Design review of a minibinder against a bacterial DUF4019 domain-containing protein

The site on this bacterial DUF4019 domain-containing protein poses a problem of mixed chemistry. Aromatic and aliphatic side chains from its strands, helices and loops lie among threonines and charged groups, so a binder has to cover nonpolar surface while accommodating the polar atoms beside it. None of the binders here has been made or assayed, and both the structures and the outcomes are computed.

Target sequence: MNEHDGQVDEARAAAEAWLAWVDRGDAHEAWRRASELFRRMVSEEKWRESLERAQLPVGRAVSRTFRSGTYTTELPGAPDGEYVVLEYATTFERKRNGVETVTMQREADGEWRLSGYYIR

Starting binder sequence: SEEIEELIEAVKEAVEEIIESGDEEAAEELVDFIDDYIDENPDEIDPKAKIKLEYMANMLQMEFIIENQ

Predicted structure:
């Protein structure tokens, strides 16, 4: 077992709960449930626009397969802390080989919350 | 490796300059570069380097509302 498998498992569970809001098209709840860091760096308005812009060419996620989780204590431009970056192989309506990268941050209350979401 | 670490630092500096200047075209070009780099090096890129590059690409995408490729 890898040293951080427990943190990765917890962060994965939180990420998939968070992704369900995105899958429903509920950008407001997805933003509200993000980390404090994310909400301070990205306004809800910018989040809605960025998500819409990222999703328009590919459509909604049809299926996703977890590929990996990477634990780190540092990310460029972010405060030091505990992060897990999760990678999913995702089939979108218009893109069969998409990748979703979900960055989860452990906050002071011990909960993992969204601090990044990238589609490529 | 020292080469990937140098790339990460160069990308980090570029991101800072692009955000400070508001250069949307440069942001789009850097996001494309990062995506291409990751896609062209799938077995060679260190996982920790990949997540740093992706995190920086995500910062640019949100700052400038860049369309996904």
């Amino acid at each position: 077992m890898n040293e951080h498998d427990g943190q990765v498992d917890e962060a994965r569970a939180a990420a998939e709960a968070w992704l369900a809001w995105v899958d429903r098209g509920d950008a407001h709840e997805a933003w509200r449930r993000a980390s404090e860091l994310f909400r301070r760096m990205v306004s809800e308005e910018k989040w809605r626009e960025s998500l819409e812009r990222a999703q328009l060419p590919v459509g909604r996620a049809v299926s996703r397969t977890f590929r990996s989780g990477t634990y780190t204590t540092e990310l460029p431009g972010a405060p030091d802390g505990e992060y897990v970056v999760l990678e999913y192989a995702t089939t979108f309506e218009r893109k069969r080989n998409g990748v979703e990268t979900v960055t989860m941050q452990r906050e002071a209350d011990g909960e993992w919350r969204l601090s990044g979401y990238y589609i490529r | 490796s020292e080469e990937i670490e140098e790339l990460i630092e160069a990308v980090k500096e570029a991101v800072e300059e692009i955000i400070e200047s508001g250069d949307e075209e440069a942001a789009e070009e850097l996001v494309d570069f990062i995506d291409d780099y990751i896609d062209e090096n799938p077995d060679e890129i260190d996982p920790k380097a990949k997540i740093k590059l992706e995190y920086m690409a995500n910062m640019l995408q949100m700052e400038f509302i860049i369309e996904n490729q």

The binder has 69 residues. Its third helix makes most of the contacts, its second helix reaches the target's Y118 and R120, and its C-terminal tail lies near the target's R53 and A54. Every mutation is in the binder, and each design is built on and compared with the reference, the best design so far, which at first is the starting sequence.

With N to L at position 58 and E to W at position 67, binding is likely to be much poorer. Leucine still lies against the target's Y118, but cannot make the asparagine's hydrogen bond to the backbone of Y117. Tryptophan gives up the contact with the target's R53 and finds no lasting replacement. Either loss could contribute.

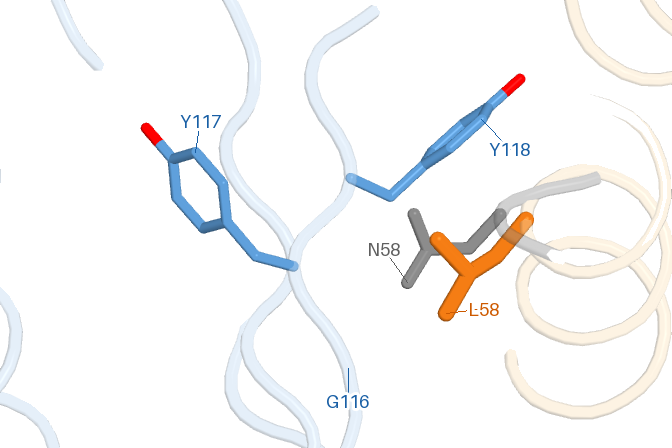
N to L at position 58, with the old side chain in gray, the new one in orange and the target's G116, Y117 and Y118 in blue. Here and below, any dashes link polar atoms that lie close in one sampled model; the text counts only contacts that most of the models share.

Relative to the reference, I to L at position 51 and Y to H at position 55 make the predicted interaction far weaker. Leucine keeps the target's T70 and V85 but loses T72 and L75. Histidine gains a hydrogen bond to the backbone of the target's P76 but no longer reaches A78 or T103. Thinner coverage of this largely nonpolar patch is a plausible cause.

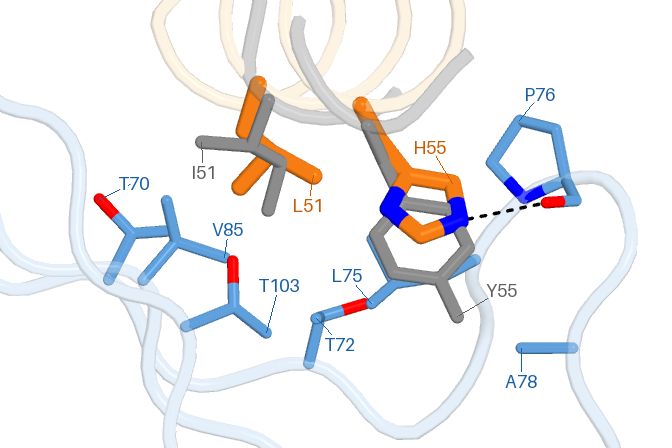
I to L at position 51 and Y to H at position 55, with the target's T70, T72, L75, P76, A78, V85 and T103.

A design with N to H at position 58 and I to R at position 66 is predicted to bind far worse than the reference. Histidine preserves the hydrogen bond to the target's Y117 backbone and the contact with Y118, while position 66 only grazes the target's R53 before and after. These contacts do not explain the drop.

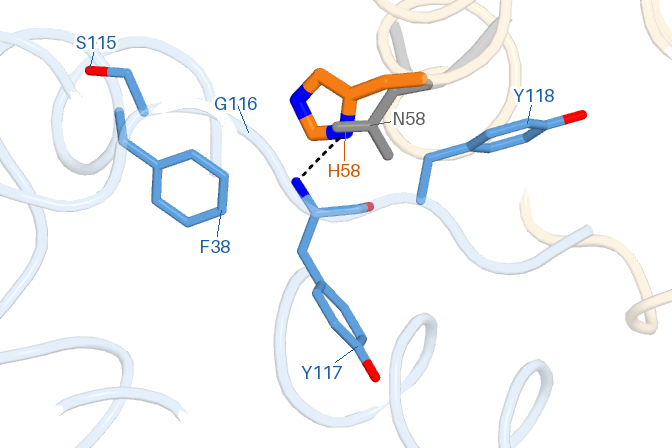
N to H at position 58, with the target's F38 and S115 through Y118.

For D to L at position 39, M to A at position 56 and M to I at position 62, the computed verdict is strongly destabilizing for binding. Leucine forfeits a salt bridge to the target's R120, and alanine is too short to reach P76. Isoleucine keeps the target's F38 and V42 but trades W47 for K46 and S50. The cost cannot be divided among the three.

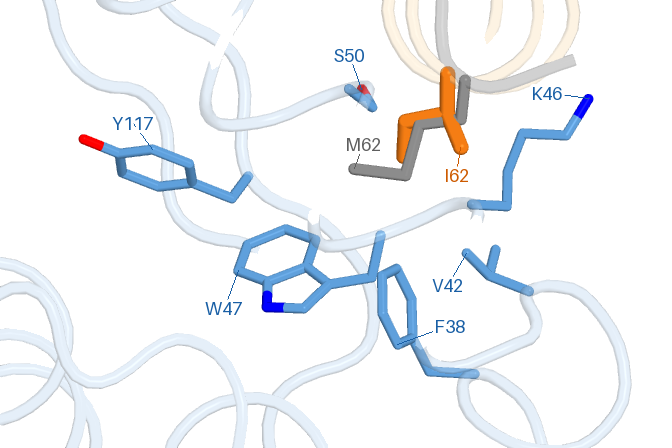
M to I at position 62, with the target's F38, V42, K46, W47, S50 and Y117.

Predicted binding drops sharply given D to F at position 35, A to Y at position 57 and N to Q at position 68. Phenylalanine rests on the target's R120 but loses the hydrogen bond to Y118, and glutamine adds one to the I119 backbone. Tyrosine meets the target's Y118 as alanine does, while the binder's E54 loses hold of the target's T101. Two new rings may crowd this area.

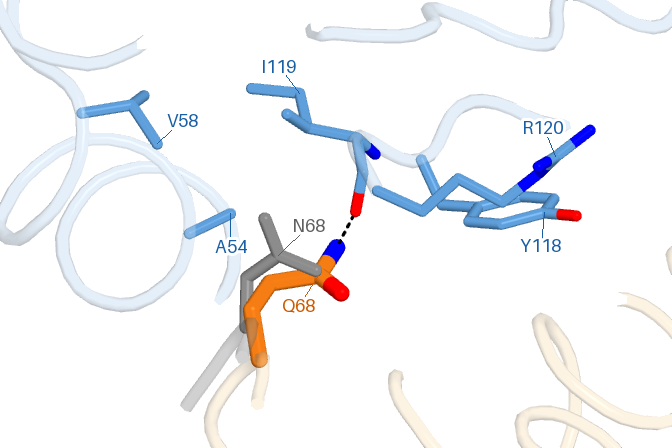
N to Q at position 68, with the target's A54, V58, Y118, I119 and R120.

When D to N at position 35 and E to N at position 67 are introduced, modelled binding is essentially unchanged. The first asparagine keeps the hydrogen bond to the target's Y118, and the second stays against R53. Neither contact appears to need a negative charge.

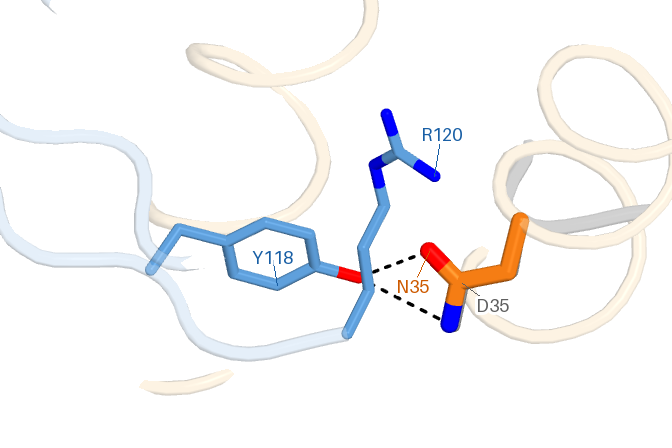
D to N at position 35, with the target's Y118 and R120.

If K to H is made at both positions 50 and 52, binding is likely to be poorer. Position 50 escapes the like charge of the target's R120 but loses its salt bridge to E87. Position 52 stays on the target's P76 and gains a hydrogen bond to the E74 backbone. The lost salt bridge may outweigh these gains.

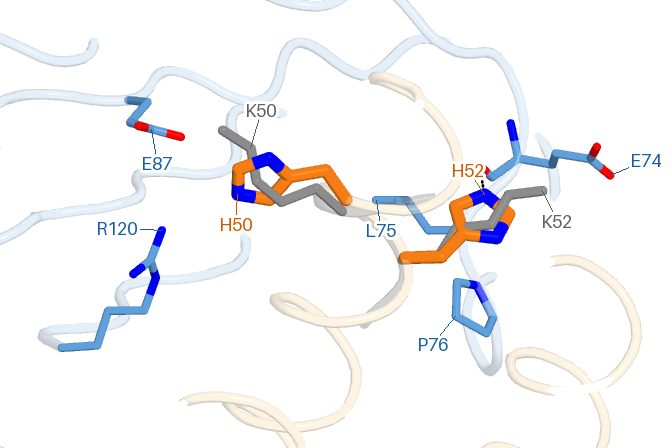
K to H at positions 50 and 52, with the target's E74, L75, P76, E87 and R120.

Compared with the reference, A to K at position 57 and E to D at position 67 make the modelled interaction much weaker. Aspartate forms a salt bridge with the target's R53, but lysine brings positive charge close to R120. The binder's E54 also loses its hydrogen bond to the target's T101. The lysine's length and charge are the likelier burden, though it is not tried alone.

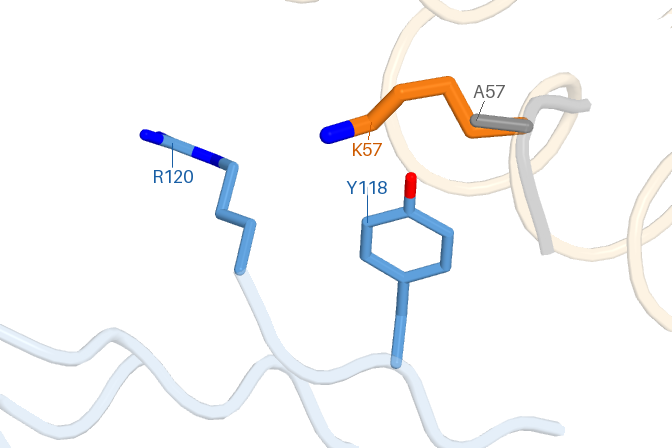
A to K at position 57, with the target's Y118 and R120.

The combination of E to L at position 54, M to L at position 62 and E to P at position 67 is predicted to bind better than the reference. At 54, leucine gives up a salt bridge to the target's R120 and a hydrogen bond to T101, but removes a negative charge beside E87 and lies against T101 and Y118. Leucine at 62 keeps the target's F38 and V42 while losing W47, and proline stays against R53. Relief of repulsion and added nonpolar contact at 54 could explain the gain, although no mutation is isolated. All three carry forward in the new reference.

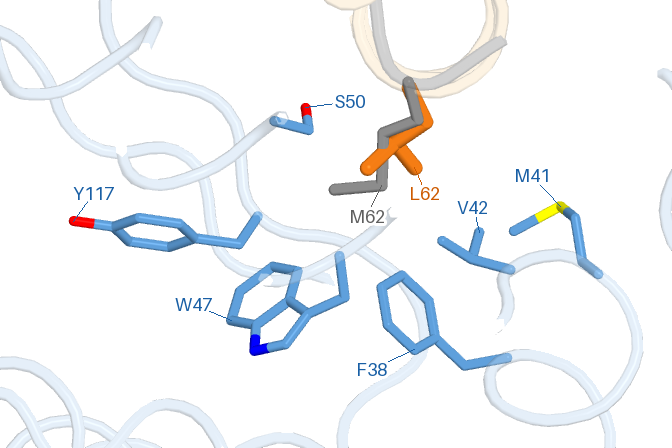
M to L at position 62, with the target's F38, M41, V42, W47, S50 and Y117.

The predicted effect of K to H at position 12, I to V at position 51 and I to G at position 65 is neutral for binding. Histidine settles against the target's P76, while valine loses T72 and L75. Glycine exchanges side-chain contacts with the target's E49, S50 and R53 for a backbone hydrogen bond to R53. Gains and losses may cancel, and the full reach of isoleucine at 51 seems dispensable here.

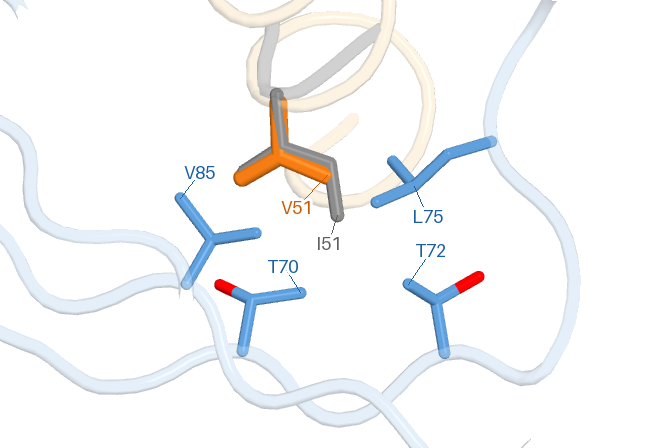
I to V at position 51, with the target's T70, T72, L75 and V85.

Given E to A at position 63 and N to P at position 68, computed binding stays level. Alanine loses the salt bridge to the target's K46 but keeps the backbone hydrogen bond to it. Proline adds the target's V58 to the existing contacts with A54 and I119, which may offset that loss.

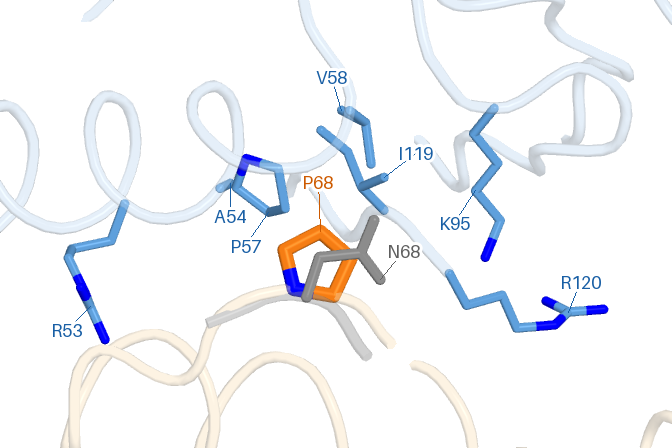
N to P at position 68, with the target's R53, A54, P57, V58, K95, I119 and R120.

When Y to M at position 55 and N to E at position 68 enter the reference, predicted binding is weakened. Methionine keeps the target's L75 and P76 but, like histidine, misses A78 and T103, suggesting that the tyrosine's reach matters. Glutamate loses the target's I119, and the binder's E63 loses its salt bridge to the target's K46, so the cost may be shared.

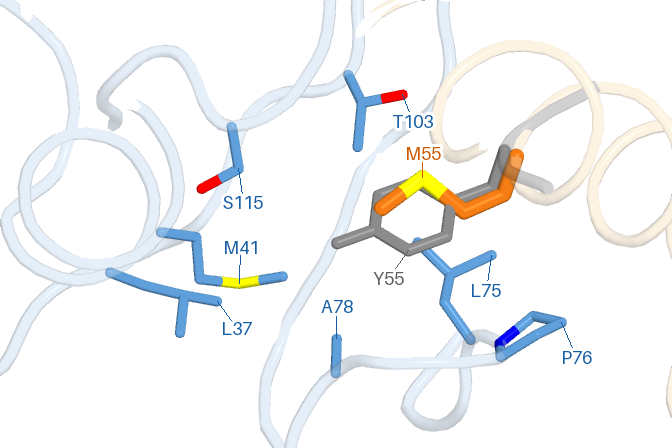
Y to M at position 55, with the target's L37, M41, L75, P76, A78, T103 and S115.

With L to Y at position 54 and A to V at position 57, binding is expected to be much poorer. Tyrosine keeps the target's T101 and Y118 and adds a hydrogen bond to R120, and valine still touches Y118. The binder's K48, however, comes away from the target's T70 and T72. Extra bulk may unseat the helix, which the local contacts alone would not suggest.

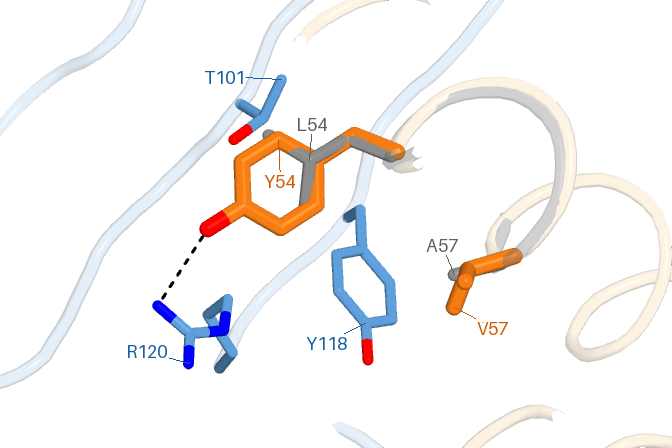
L to Y at position 54 and A to V at position 57, with the target's T101, Y118 and R120.

Relative to the reference, V to T at position 11, P to S at position 47 and K to L at position 48 make the predicted interaction neither stronger nor weaker. Position 11 has no lasting target contact either way, and 47 only brushes the target's T70. Leucine gives up most of the lysine's contact with the target's T70 and T72, so this edge of the interface seems tolerant.

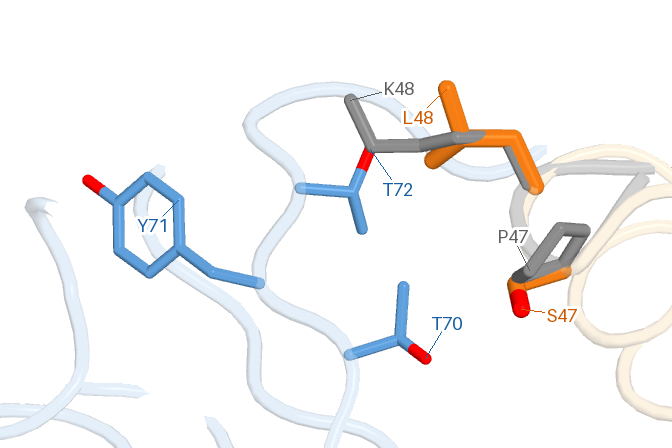
P to S at position 47 and K to L at position 48, with the target's T70, Y71 and T72.

A design carrying I to Y at position 65 and P to A at position 67 is modelled to bind about as well as the reference. Tyrosine keeps the isoleucine's contacts, reaches the target's K46 and hydrogen-bonds to E49, while position 67 moves from the target's R53 to P57. The binder's E63 loses its backbone hydrogen bond to the target's K46. The added bulk brings no evident net benefit.

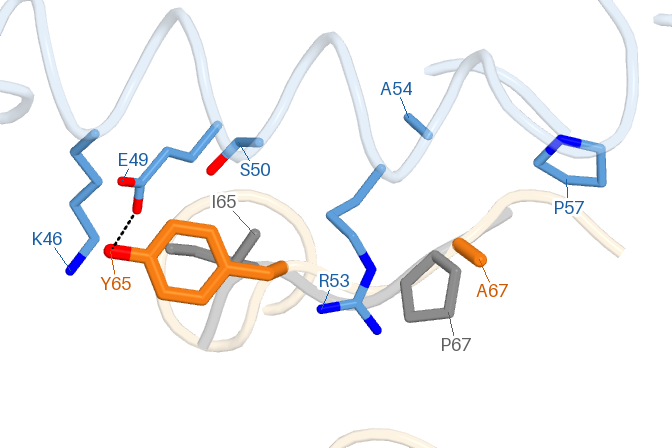
I to Y at position 65 and P to A at position 67, with the target's K46, E49, S50, R53, A54 and P57.

For N to T at position 58, E to A at position 63 and I to G at position 65, the computed verdict is neutral. Threonine lies along the target's G116, Y117 and Y118 without the backbone hydrogen bond, alanine drops the salt bridge to K46, and glycine makes only faint contact. The binder's E24 gains a salt bridge to the target's R53. Since threonine is tolerated here and the designs with leucine or histidine fare poorly, size at 58 may matter more than the hydrogen bond.

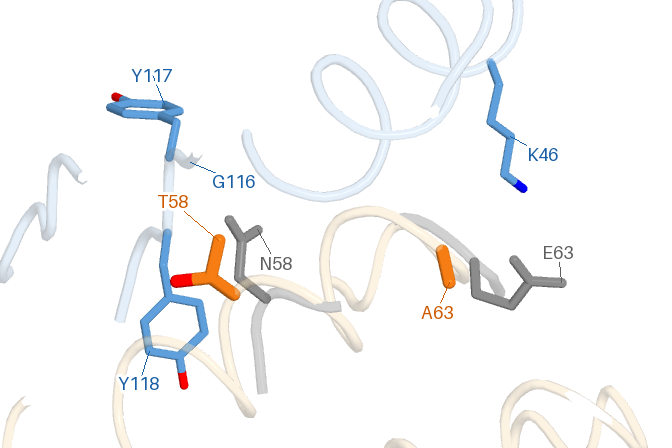
N to T at position 58 and E to A at position 63, with the target's K46, G116, Y117 and Y118.

Expected binding falls given A to L at position 57 and Q to E at position 61. Both residues still touch the target's Y118, but the binder's L54 no longer does, and its D35 gains a salt bridge to the target's R120. Leucine may displace its neighbor, which would fit the decline in every design that enlarges position 57, always alongside other mutations.

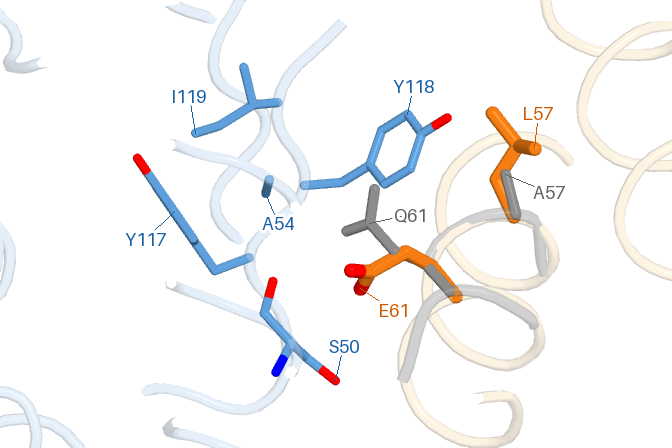
A to L at position 57 and Q to E at position 61, with the target's S50, A54, Y117, Y118 and I119.

When I to G at position 65 and N to P at position 68 are introduced together, predicted binding is improved. Glycine sheds the isoleucine's contacts and forms a backbone-to-backbone hydrogen bond with the target's A54. Proline leaves A54 to sit against the target's V58, I119 and R120, and the binder's Q61 now reaches A54. Each mutation has appeared in neutral designs without the other, so they may cooperate, glycine letting the tail turn and proline holding it in place. Both carry forward in the new reference.

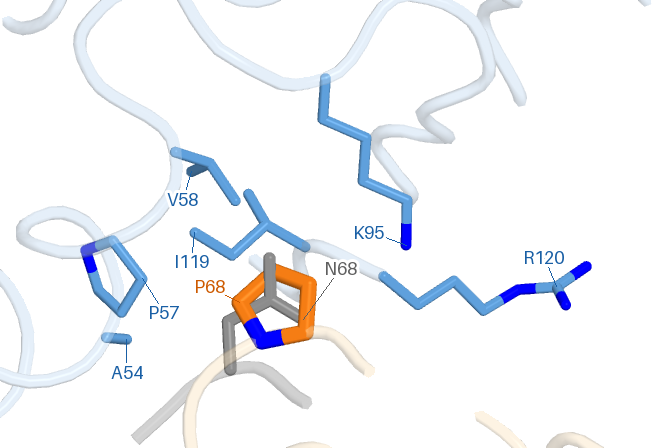
N to P at position 68, with the target's A54, P57, V58, K95, I119 and R120.

If F to I at position 64 and P to K at position 67 are made, binding is likely to be poorer. Position 64 loses its faint contact with the target's S50 and R53, and lysine leaves A54 and P57 for the positively charged R53. The binder's Q61 and L62 lose hydrogen bonds to the target's I119 and S50, respectively, suggesting that the tail's new arrangement is disturbed.

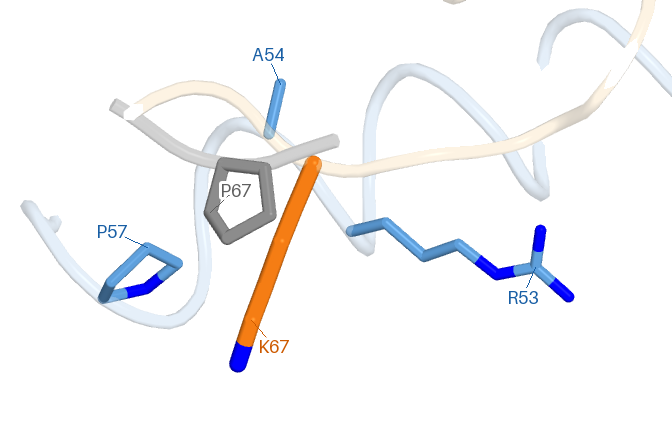
P to K at position 67, with the target's R53, A54 and P57.

The best design overall has E to L at position 54, M to L at position 62, I to G at position 65, E to P at position 67 and N to P at position 68. It is predicted to bind far better than the start, with a confidently modelled interface.

Final binder sequence: SEEIEELIEAVKEAVEEIIESGDEEAAEELVDFIDDYIDENPDEIDPKAKIKLLYMANMLQLEFGIPPQ

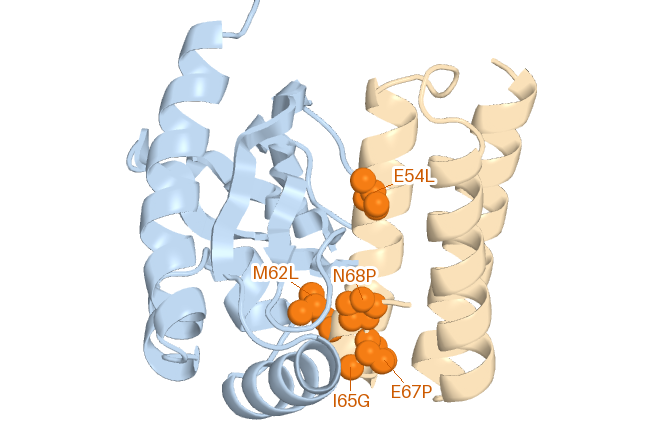
The final complex, with the target in pale blue, the binder in pale orange and the side chains that differ from the start as orange spheres.

The predictions favor a third helix that covers the target with moderately sized nonpolar side chains: I51 on the target's T70, T72, L75 and V85, L54 on T101 and Y118, and L62 on F38, V42 and W47. Tyrosine suits binder position 55, spanning the target's L75, P76, A78 and T103. Against the target's Y117 and Y118, they favor small residues, with alanine at 57 and asparagine or threonine at 58.

The favored polar groups on the binder are a hydrogen-bonding side chain at 35 for the target's Y118, D39 for its R120, K50 for its E87 and Q61 for its I119 backbone. In the tail, the preference is for glycine at 65 paired with proline at 68, with proline at 67 against the target's A54 and P57. Binder positions 47, 48 and 63 look more forgiving.

Because mutations always come in groups, these preferences are inferences. The predictions argue against enlarging positions 57 and 58, placing tyrosine at 54, replacing Y55 with a shorter-reaching side chain, and adding positive charge beside the target's R120 or R53.